# Antibody Fv substitutions against Aquimarina HslJ

The target was the heat shock protein HslJ from Aquimarina, or possibly a single domain of it. The binding site lay across several strands and their adjoining loops, where hydrophobic side chains sat among serines, threonines and lysines.

Target sequence: MKYAGLFLISLLLFGNCNTMNAVNSNDTETVVQSKPKGTYLVTSLYGVDVSKHKLTLIFNPTKKTISGFAGCNSYSCEYNIEENSLTTGFPIGTKIYCEETSNIEKDFFKIFSEEKNQKLEGNILYLTNQNNQKILIAEKTS

Starting antibody Fv: VH: EVQLQQSGAELVRPGALVKLSCKASGFDNNDLRFHWVKQRPEQGLEWIGWIYQFAGKEIYDPRFRGKASITADTSSNTAYLQLSSLTSEDAAVYYCATGEADLLWALEYWGQGTTLTVSA VL: DIQMTQSPSSLFASLGGKVTITCKASQDIQKLLAWFQHKPGKGPRLLIHYASNLQPGIPSRFSGSGSGRDYSFSISNLEPEDIATYYCLQIYNYRTFGGGTKLEIK

In silico complex, binder last:
């Protein structure tokens, strides 16, 4: 009756039309584009410095999961990377309420429903929207 | 291999304070989160709370607030459970546990347990 | 607080048989439920997470199912090593164990 199934949507929005079949014409450090692995601390979320909240993205390429700490709750989400496009499934997570971080946590989970591209530059992970705006910046932890 | 090693059995007097420890090995230090669980004889398991030292976050079951204090020392990968104002109701086996983030820290790894006896 | 009602509190079964244990949550916990095996002198062992996902190394004769408030755990082809107490655990909001089920095999 009422609402229902509010979380199940938007798993597979389009936005996977990035056809980057060519390695950038440089040669640089790697010929093959690197994919994220391990733990990243989120430093910026929608342009706001969120470093003090210790949000994390833990990439496990074997299980194809992103998991971590969202400011109050733990979360886990399936992902796939195709070219530069990062596609994420519906995140599952614990449901504790923390007033201090509730707004940051809501913004963090919005990332998972957006069309986005990922880019690694050294130890820095960038997520960008379709307008090439940085919606999340994270640093690899030791 | 992931292992949790707990401190030895304790015999304490009513009204006293005790501090139990749990040392982790084989973990990636960035993701350590320790849970503490209580089991009284012939009773089930009770979750006390957890600590995520990296985020400075501790959460307790309301029934253990004021009774239990969970701390951790990241340099030694050791978590502690302090119990205050001990009574016979605190006599139990206490377990520490931890887990993996992709399982939402669902208590995959457990210590061997520490027996706490409160003498009358 | 979320309450977990686990049934039955004890079971007797035969080798090679099958048993089913249930847990009912006081509210929808969105499959955020795990099953543990606990033997004397050891810490509990995680068998199943997210209601139905077997942990690595757990035999396929263990299974879990359910959604919403209602969850089931089964062991088929019972072996002597399955003698233990089994617990469900919800992890949706804080952590709450079920009351446990002692399994005896005769």
């Amino acid at each position: 009756m009422k609402y229902a199934g509010l979380f199940l949507i938007s798993l597979l929005l389009f936005g996977n039309c990035n056809t980057m079949n060519a390695v950038n014409s440089n040669d640089t450090e790697t010929v093959v584009q690197s994919k994220p692995k391990g733990t990243y601390l989120v430093t910026s979320l929608y342009g706001v410095d969120v470093s003090k909240h210790k949000l994390t993205l833990i990439f496990n390429p074997t299980k194809k999961t992103i998991s971590g700490f969202a400011g109050c709750n733990s979360y886990s989400c399936e992902y796939n990377i195709e070219e530069n496009s990062l596609t994420t499934g519906f995140p599952i997570g614990t449901k504790i309420y923390c007033e201090e971080t509730s707004n940051i946590e809501k913004d963090f989970f919005k990332i998972f429903s957006e069309e986005k591209n990922q880019k690694l530059e050294g130890n820095i992970l960038y997520l960008t929207n379709q307008n090439n705006q940085k919606i999340l910046i994270a640093e690899k932890t030791s | 291999e992931v292992q949790l090693q707990q401190s030895g059995a304790e015999l304490v007097r009513p009204g006293a304070l005790v501090k139990l420890s749990c040392k982790a090995s084989g973990f990636d230090n960035n993701d350590l989160r320790f849970h503490w669980v209580k089991q009284r004889p012939e009773q089930g398991l009770e979750w006390i709370g957890w600590i995520y030292q990296f985020a400075g976050k501790e959460i307790y079951d309301p029934r253990f607030r004021g009774k239990a204090s969970i701390t951790a020392d990241t340099s030694s990968n050791t978590a502690y459970l302090q119990l205050s104002s001990l009574t016979s109701e605190d006599a139990a086996v206490y377990y520490c546990a931890t887990g993996e983030a992709d399982l939402l820290w669902a208590l995959e790894y457990w210590g061997q347990g520490t027996t706490l006896t409160v003498s009358a | 607080d979320i309450q977990m009602t686990q049934s039955p509190s004890s079971l007797f079964a035969s080798l090679g048989g099958k048993v089913t244990i249930t847990c009912k949550a006081s509210q929808d916990i969105q499959k955020l439920l795990a099953w543990f095996q606990h033997k004397p002198g050891k810490g509990p062992r995680l068998l199943i997470h997210y209601a139905s996902n077997l942990q690595p190394g757990i035999p396929s004769r263990f299974s879990g199912s359910g959604s919403g408030r209602d969850y089931s755990f089964s062991i088929s082809n019972l072996e002597p090593e399955d003698i233990a107490t089994y617990y469900c655990l919800q992890i949706y909001n804080y952590r709450t164990f079920g009351g446990g089920t002692k399994l005896e095999i005769k």

Residues are numbered sequentially along each chain, not by an antibody scheme. Binder residues carry the prefix VH or VL, and all others belong to the target. All structures and binding effects here were computed and would need experiments to confirm them. Each mutant was made from the reference, meaning the best design at that point, and compared with it.

## 1. VH A55D

VH A55, in CDR-H2, rested against target K54 and F69. With aspartate in its place, the binder was predicted to bind far more weakly than the reference. The mutant could not be placed reliably on the target. Although a lysine was nearby, the likely problem was the cost of stripping water from a carboxylate beside the F69 ring.

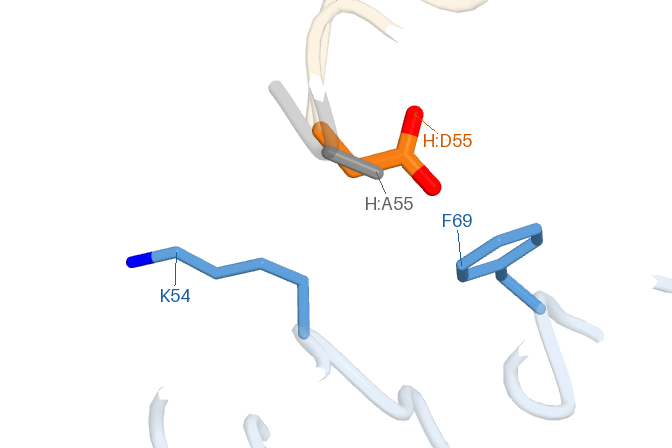
VH A55D laid onto the reference pose beside K54 and F69, with the old side chain gray, the new one orange and target residues blue. Throughout, dashed lines are the polar contacts of just the one model drawn; the text follows the consensus of the predictions, so the two can differ.

## 2. VH A55D and VH D102V

This mutant combined VH A55D, facing K54 and F69, with VH D102V in CDR-H3. VH D102 had formed a salt bridge with K63 and backbone hydrogen bonds to S67 and S76. The modelled interaction suffered badly, and no dependable pose emerged. Valine could not form the salt bridge, but its own cost was unclear because VH A55D had been so damaging alone.

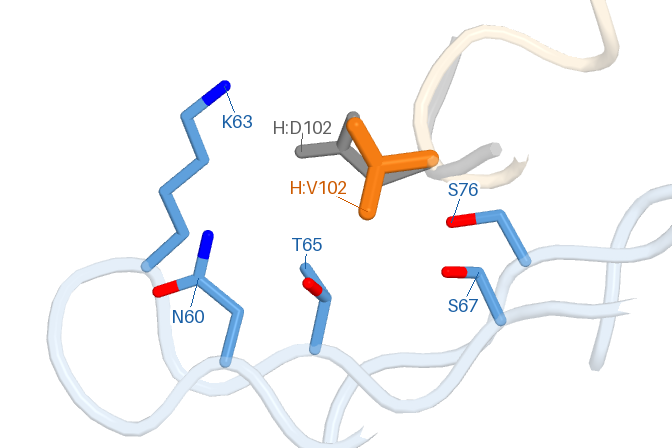
VH D102V laid onto the reference pose near target N60, K63, S67 and S76.

## 3. VH L104Y

Tyrosine replaced VH L104, a CDR-H3 residue lying against S74, Y75, S76 and G93. In silico, the substitution lowered affinity. The tyrosine only grazed S74 and S76, VH D102 lost its hydrogen bond to S76, and VH W105 left G68, although VL L32 gained contact with G93. The longer, hydroxyl-bearing side chain probably fitted this surface poorly and disturbed its neighbours.

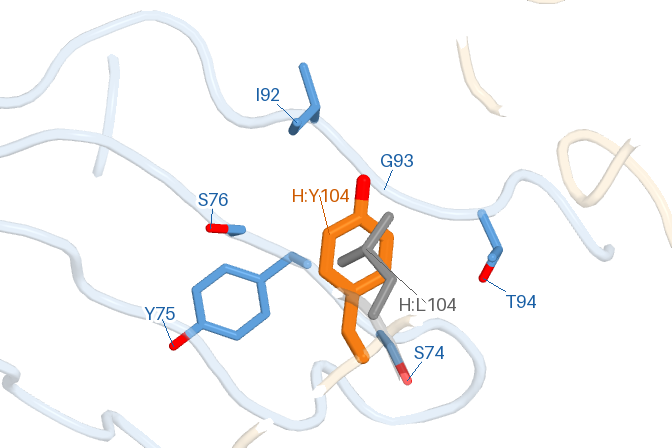
VH L104Y with target S74 to S76 and I92 to T94.

## 4. VH A55L and VH L104I

VH A55L enlarged the side chain facing K54 and F69, while VH L104I reshaped the one covering S74 to S76 and G93. The computed verdict was that the pair destabilized binding. The pose was too uncertain to assign contacts. Both positions remained hydrophobic, which suggested that size or branching mattered at one or both.

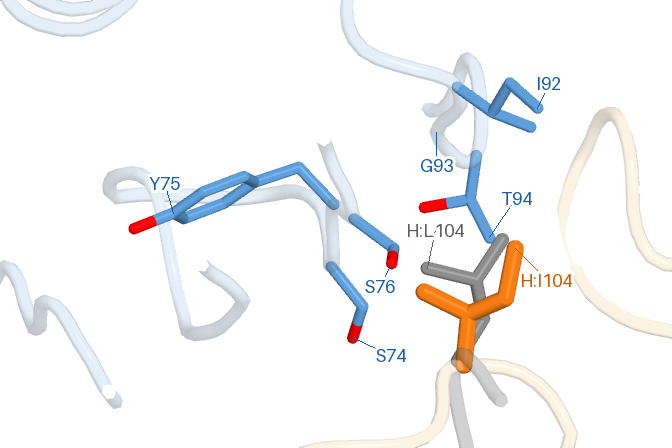
VH L104I beside target S74, Y75, S76 and G93.

## 5. VH Y52K and VH L104G

Lysine replaced VH Y52, the CDR-H2 ring touching F69, and glycine replaced VH L104 over S74 to S76 and G93. This binder was predicted to bind much more weakly than the reference and had no well-defined pose. Losing nonpolar packing in separate loops was a plausible cause, though the effects could not be separated.

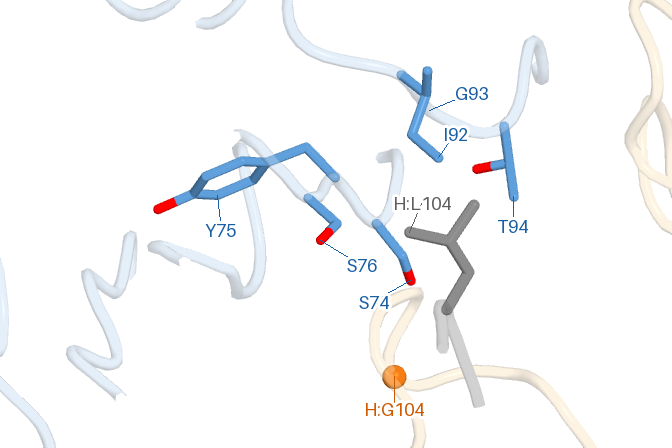
VH L104G laid onto the reference pose at target S74 to S76 and I92 to T94.

## 6. VH N30D and VH L104F

VH N30D altered a CDR-H1 residue that just brushed S142, and VH L104F altered the leucine on S74 to S76 and G93. The predicted interaction was essentially unaffected, so the reference was retained.

VH D30 made no lasting contact, while VH F104 lay against S76 and I92. VH K57 gained a salt bridge with E100, and VH D102 lost its hydrogen bond to S76. A nonpolar ring seemed tolerable here, although the substitutions might have offset each other.

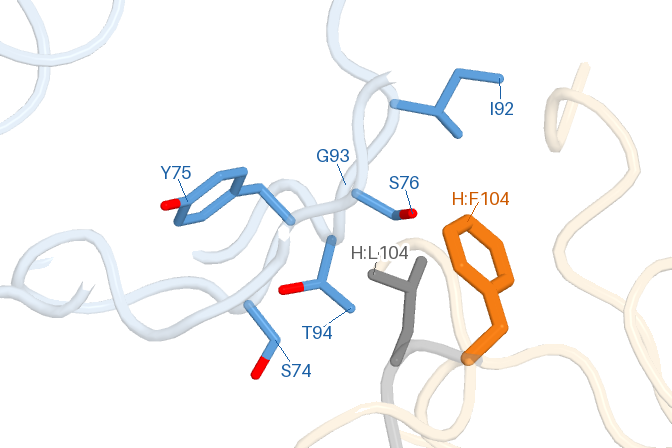
VH L104F among target S74, Y75, S76, I92 and G93.

## 7. VH A55D and VL N93M

VH A55D, at the K54 and F69 contact, was paired with VL N93M in CDR-L3, where the asparagine had lightly touched K95 and I96. In silico, affinity fell sharply, and the binder's position was unresolved. The aspartate was probably enough to explain this, and the methionine did not rescue it.

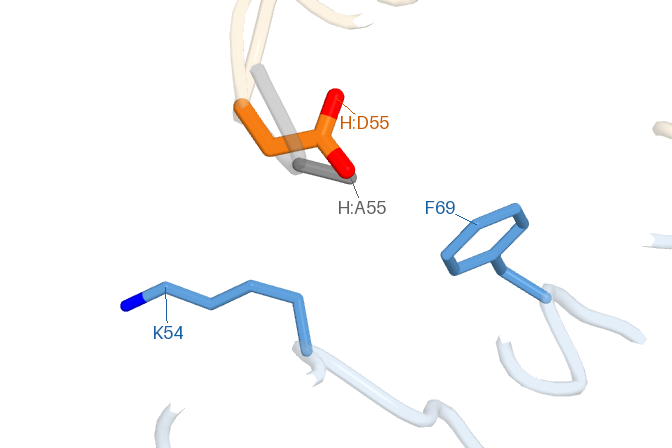
VH A55D laid onto the reference pose next to target K54 and F69.

## 8. VH L104N

VH L104N put an amide where leucine had covered S74 to S76 and G93. The change was computed to be destabilizing for binding and gave no trustworthy pose. Because asparagine is close to leucine in size, the result suggested that this position needed a nonpolar side chain despite the surrounding serines.

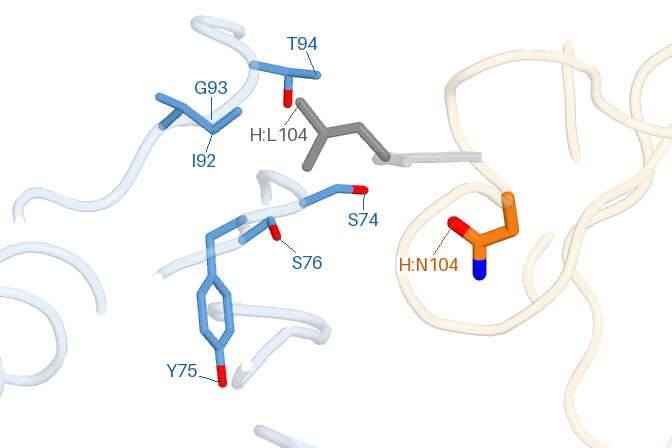
VH L104N laid onto the reference pose by target S74, Y75, S76 and G93.

## 9. VH N29F

Phenylalanine replaced VH N29, a CDR-H1 residue with no persistent target contact. This binder was predicted to bind more strongly and became the reference.

VH F29 made no steady contact either, but the pose shifted. VH A101 gained a backbone hydrogen bond to S74. VH D102 exchanged its K63 salt bridge and S67 hydrogen bond for a hydrogen bond to T56 and packing against I58, while VH F54 lost contact with L41. The benefit was presumably indirect, perhaps arising from altered packing within the binder's loops.

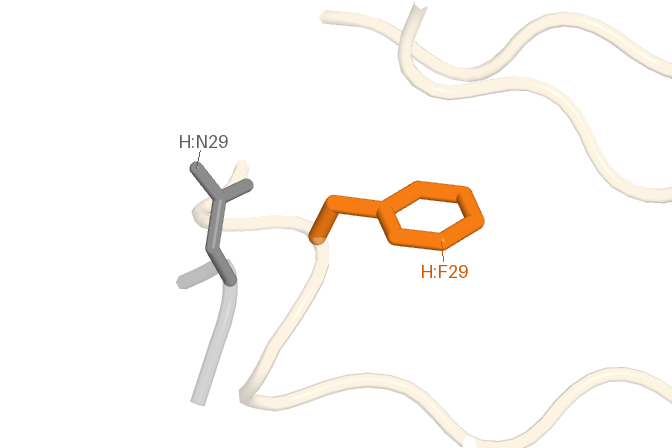
VH N29F with the old binder laid onto the new pose and no target residue close enough to draw.

## 10. VH L104A and VL Y94W

VH L104, now touching S74, Y75, I92 and G93, became alanine. VL Y94, which rested on I96 from CDR-L3, became tryptophan. The modelled interaction suffered greatly, leaving no reliable pose. Alanine probably gave up much of the leucine's packing, and the bulkier tryptophan may have added to the loss.

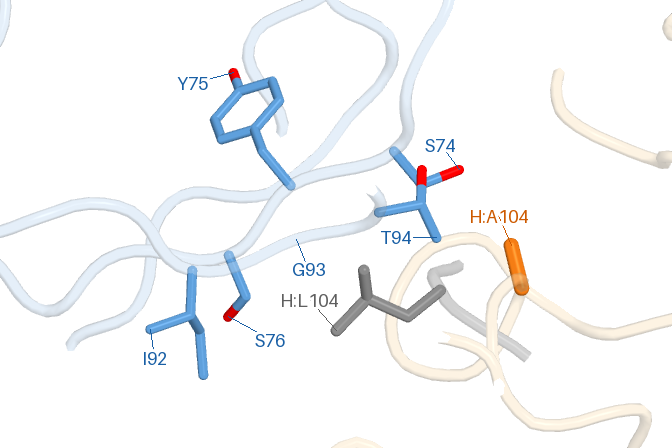
VH L104A facing target S74, Y75, I92 and G93.

## 11. VL Y94R

VL Y94R exchanged the ring on I96 for a flexible, positively charged side chain. In silico, this reduced affinity. The arginine only skimmed I96, VL I91 lost contact with T94, and VH D102 lost its T56 hydrogen bond and G68 packing. Arginine was probably a poorer partner for the nonpolar I96 than a flat ring.

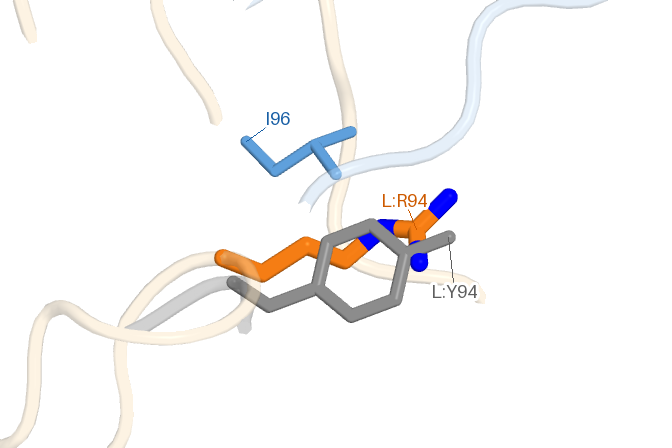
VL Y94R next to target I96.

## 12. VL L32G and VL Y50G

Glycines replaced VL L32 in CDR-L1, which brushed G93 and T94, and VL Y50 in CDR-L2, which leaned on I92. The predicted verdict was strongly destabilizing for binding, and no clear pose was found. The pair likely removed support for this target loop and made the binder's loops more flexible, but neither substitution was tested alone.

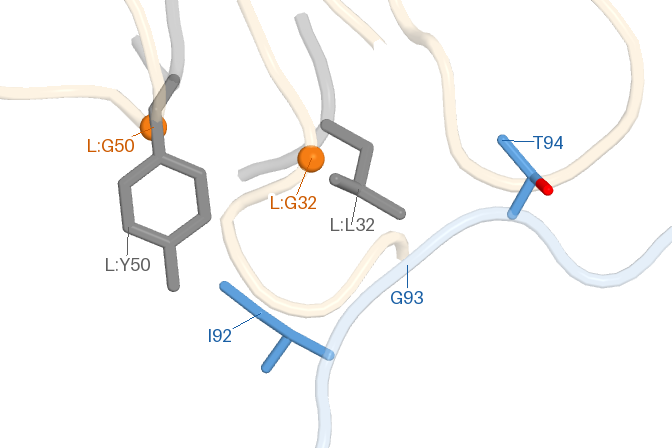
VL L32G and VL Y50G opposite target I92, G93 and T94.

## 13. VH A101P and VH D102E

Proline and glutamate replaced adjacent CDR-H3 residues. VH A101 had made a backbone hydrogen bond to S74, while VH D102 had hydrogen-bonded to T56 and touched T56, I58 and G68. The mutant was predicted to bind more strongly and became the reference, carrying VH N29F with it.

VH P101 lightly touched I58, and VH E102 lay against I58 with a backbone hydrogen bond to S67. The contacts alone did not explain the gain. Proline may have stiffened the loop, or glutamate's extra reach may have helped.

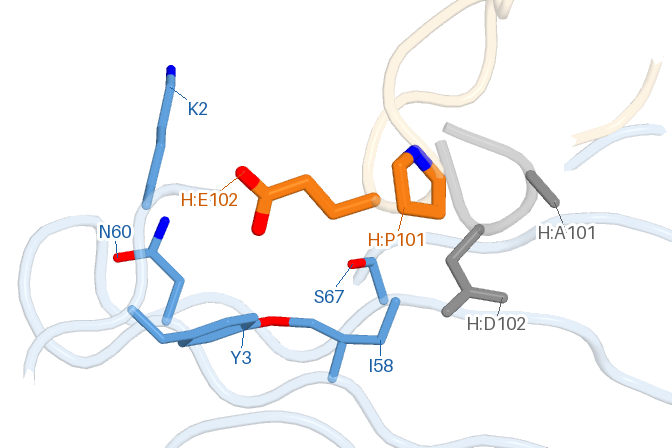
VH A101P and VH D102E near target I58, N60 and S67, with the old binder laid onto the new pose.

## 14. VH G99S and VL Q30E

VH G99S changed a CDR-H3 glycine with no stable target contact, and VL Q30E changed a CDR-L1 glutamine at the edge of K95. The predicted interaction suffered.

VH S99 still made no stable contact, and VL E30 only grazed K95, forming no salt bridge. VH E102 lost its S67 hydrogen bond, and VH L104 left I92. These losses hinted that serine had distorted CDR-H3, though either substitution could have been responsible.

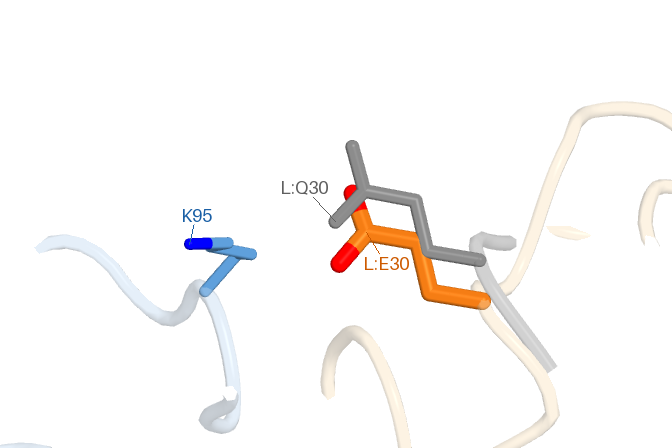
VL Q30E beside target K95.

## 15. VH L103V and VL Y94I

Valine replaced VH L103, a CDR-H3 residue without a regular target partner, and isoleucine replaced VL Y94 on I96. In silico, the pair lowered affinity. VH V103 likewise found no partner, and VL I94 made only marginal contact with I96. Loss of the ring was a plausible cause, as with VL Y94R, but an effect of the valine was not excluded.

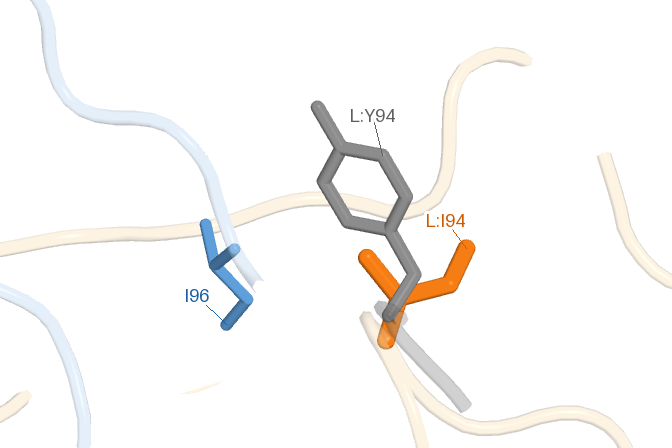
VL Y94I alongside target I96.

## 16. VH R33Q and VH F54Y

VH R33Q removed a CDR-H1 charge that lightly touched F69 and S74. VH F54Y added a hydroxyl to a CDR-H2 ring that, in this reference, met L41 and K54. The pair was computed to stabilize binding, and the mutant became the reference.

VH Q33 had no sustained contact, and VH Y54 kept only the packing on K54. VH P101 settled against I58, while VH E102 lost its S67 hydrogen bond. These contacts offered no clear explanation. Removing an underused charge or making an exposed ring more polar could each have helped.

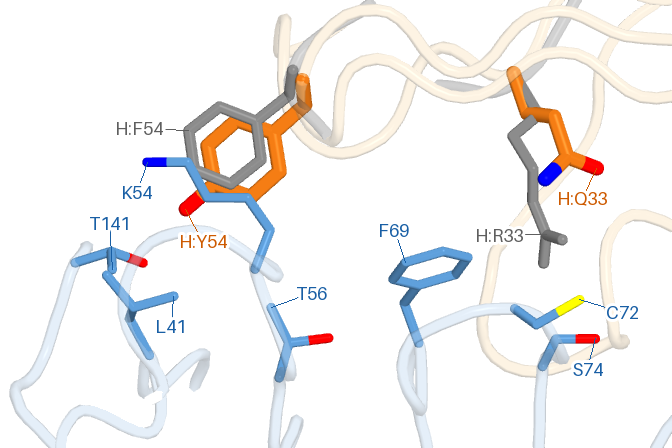
VH R33Q and VH F54Y with target L41, K54, T56, F69 and S74.

## 17. VH N30K

Lysine replaced VH N30, which made glancing contact with T39 and T141. This binder was predicted to bind more weakly than the reference. VH K30 just reached S142, and VH I59 lost its packing on I96. Since aspartate had appeared here in a neutral mutant, lysine's length or positive charge may have been at fault, but the local contacts revealed little.

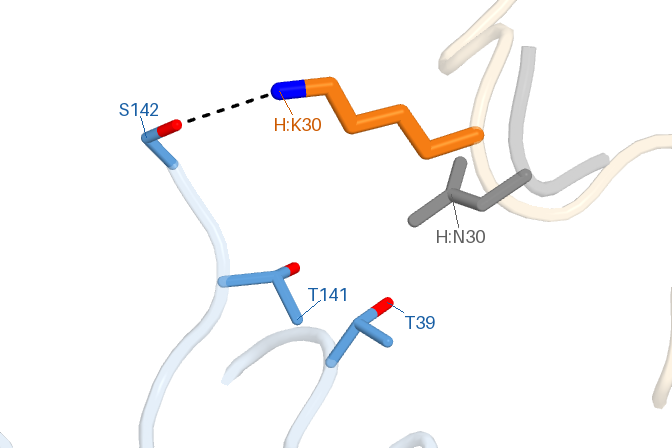
VH N30K near target T39, T141 and S142.

## Final design

Mutant 16 was the best overall and was predicted to bind far better than the starting Fv. It carried VH N29F, VH R33Q, VH F54Y, VH A101P and VH D102E, with VL unchanged, and its interface was modelled with confidence.

Final sequence: VH: EVQLQQSGAELVRPGALVKLSCKASGFDFNDLQFHWVKQRPEQGLEWIGWIYQYAGKEIYDPRFRGKASITADTSSNTAYLQLSSLTSEDAAVYYCATGEPELLWALEYWGQGTTLTVSA VL: DIQMTQSPSSLFASLGGKVTITCKASQDIQKLLAWFQHKPGKGPRLLIHYASNLQPGIPSRFSGSGSGRDYSFSISNLEPEDIATYYCLQIYNYRTFGGGTKLEIK

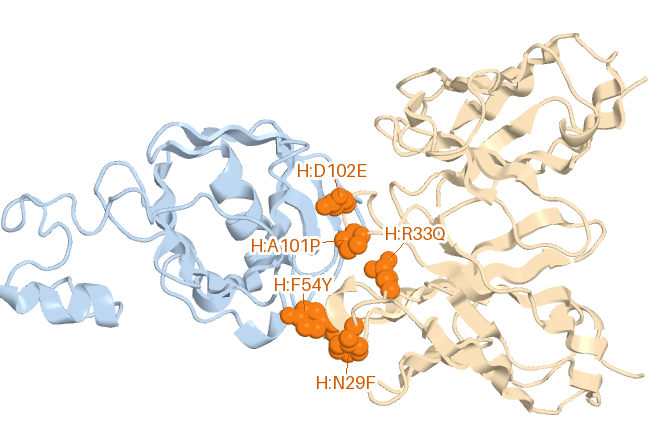
The final complex, with the target pale blue, the binder pale orange and side chains that differ from the start as orange spheres.

## What the predictions favored

The predictions favored close, largely nonpolar packing across the site. In CDR-H2, this meant aromatic VH Y52 on F69, aromatic VH Y54 on K54, and small, uncharged VH A55 touching both. In CDR-H3, VH L104 covered S74 and Y75, with VH W105 also on S74. Along the target's I92 to I96 loop, VL Y50 met I92, VL Y92 held K95 through packing and a backbone-to-backbone hydrogen bond, and VL Y94 joined VH I59 on I96.

The predicted gains left these contacts largely in place. Phenylalanine at VH 29 helped without a steady contact of its own. VH P101 and VH E102 were favored as a pair, ending with the proline on I58 and the glutamate hydrogen-bonded to N60. VH Q33 and VH Y54 were likewise supported only as a pair.

The predictions argued most clearly against aspartate at VH 55, tyrosine or asparagine at VH 104, arginine at VL 94 and lysine at VH 30. Combined substitutions also cautioned against shrinking VH L104, where only phenylalanine appeared tolerated as a replacement, and against removing the rings at VH 52, VL 50 or VL 94. A nearby target lysine was not sufficient reason to introduce an acidic side chain.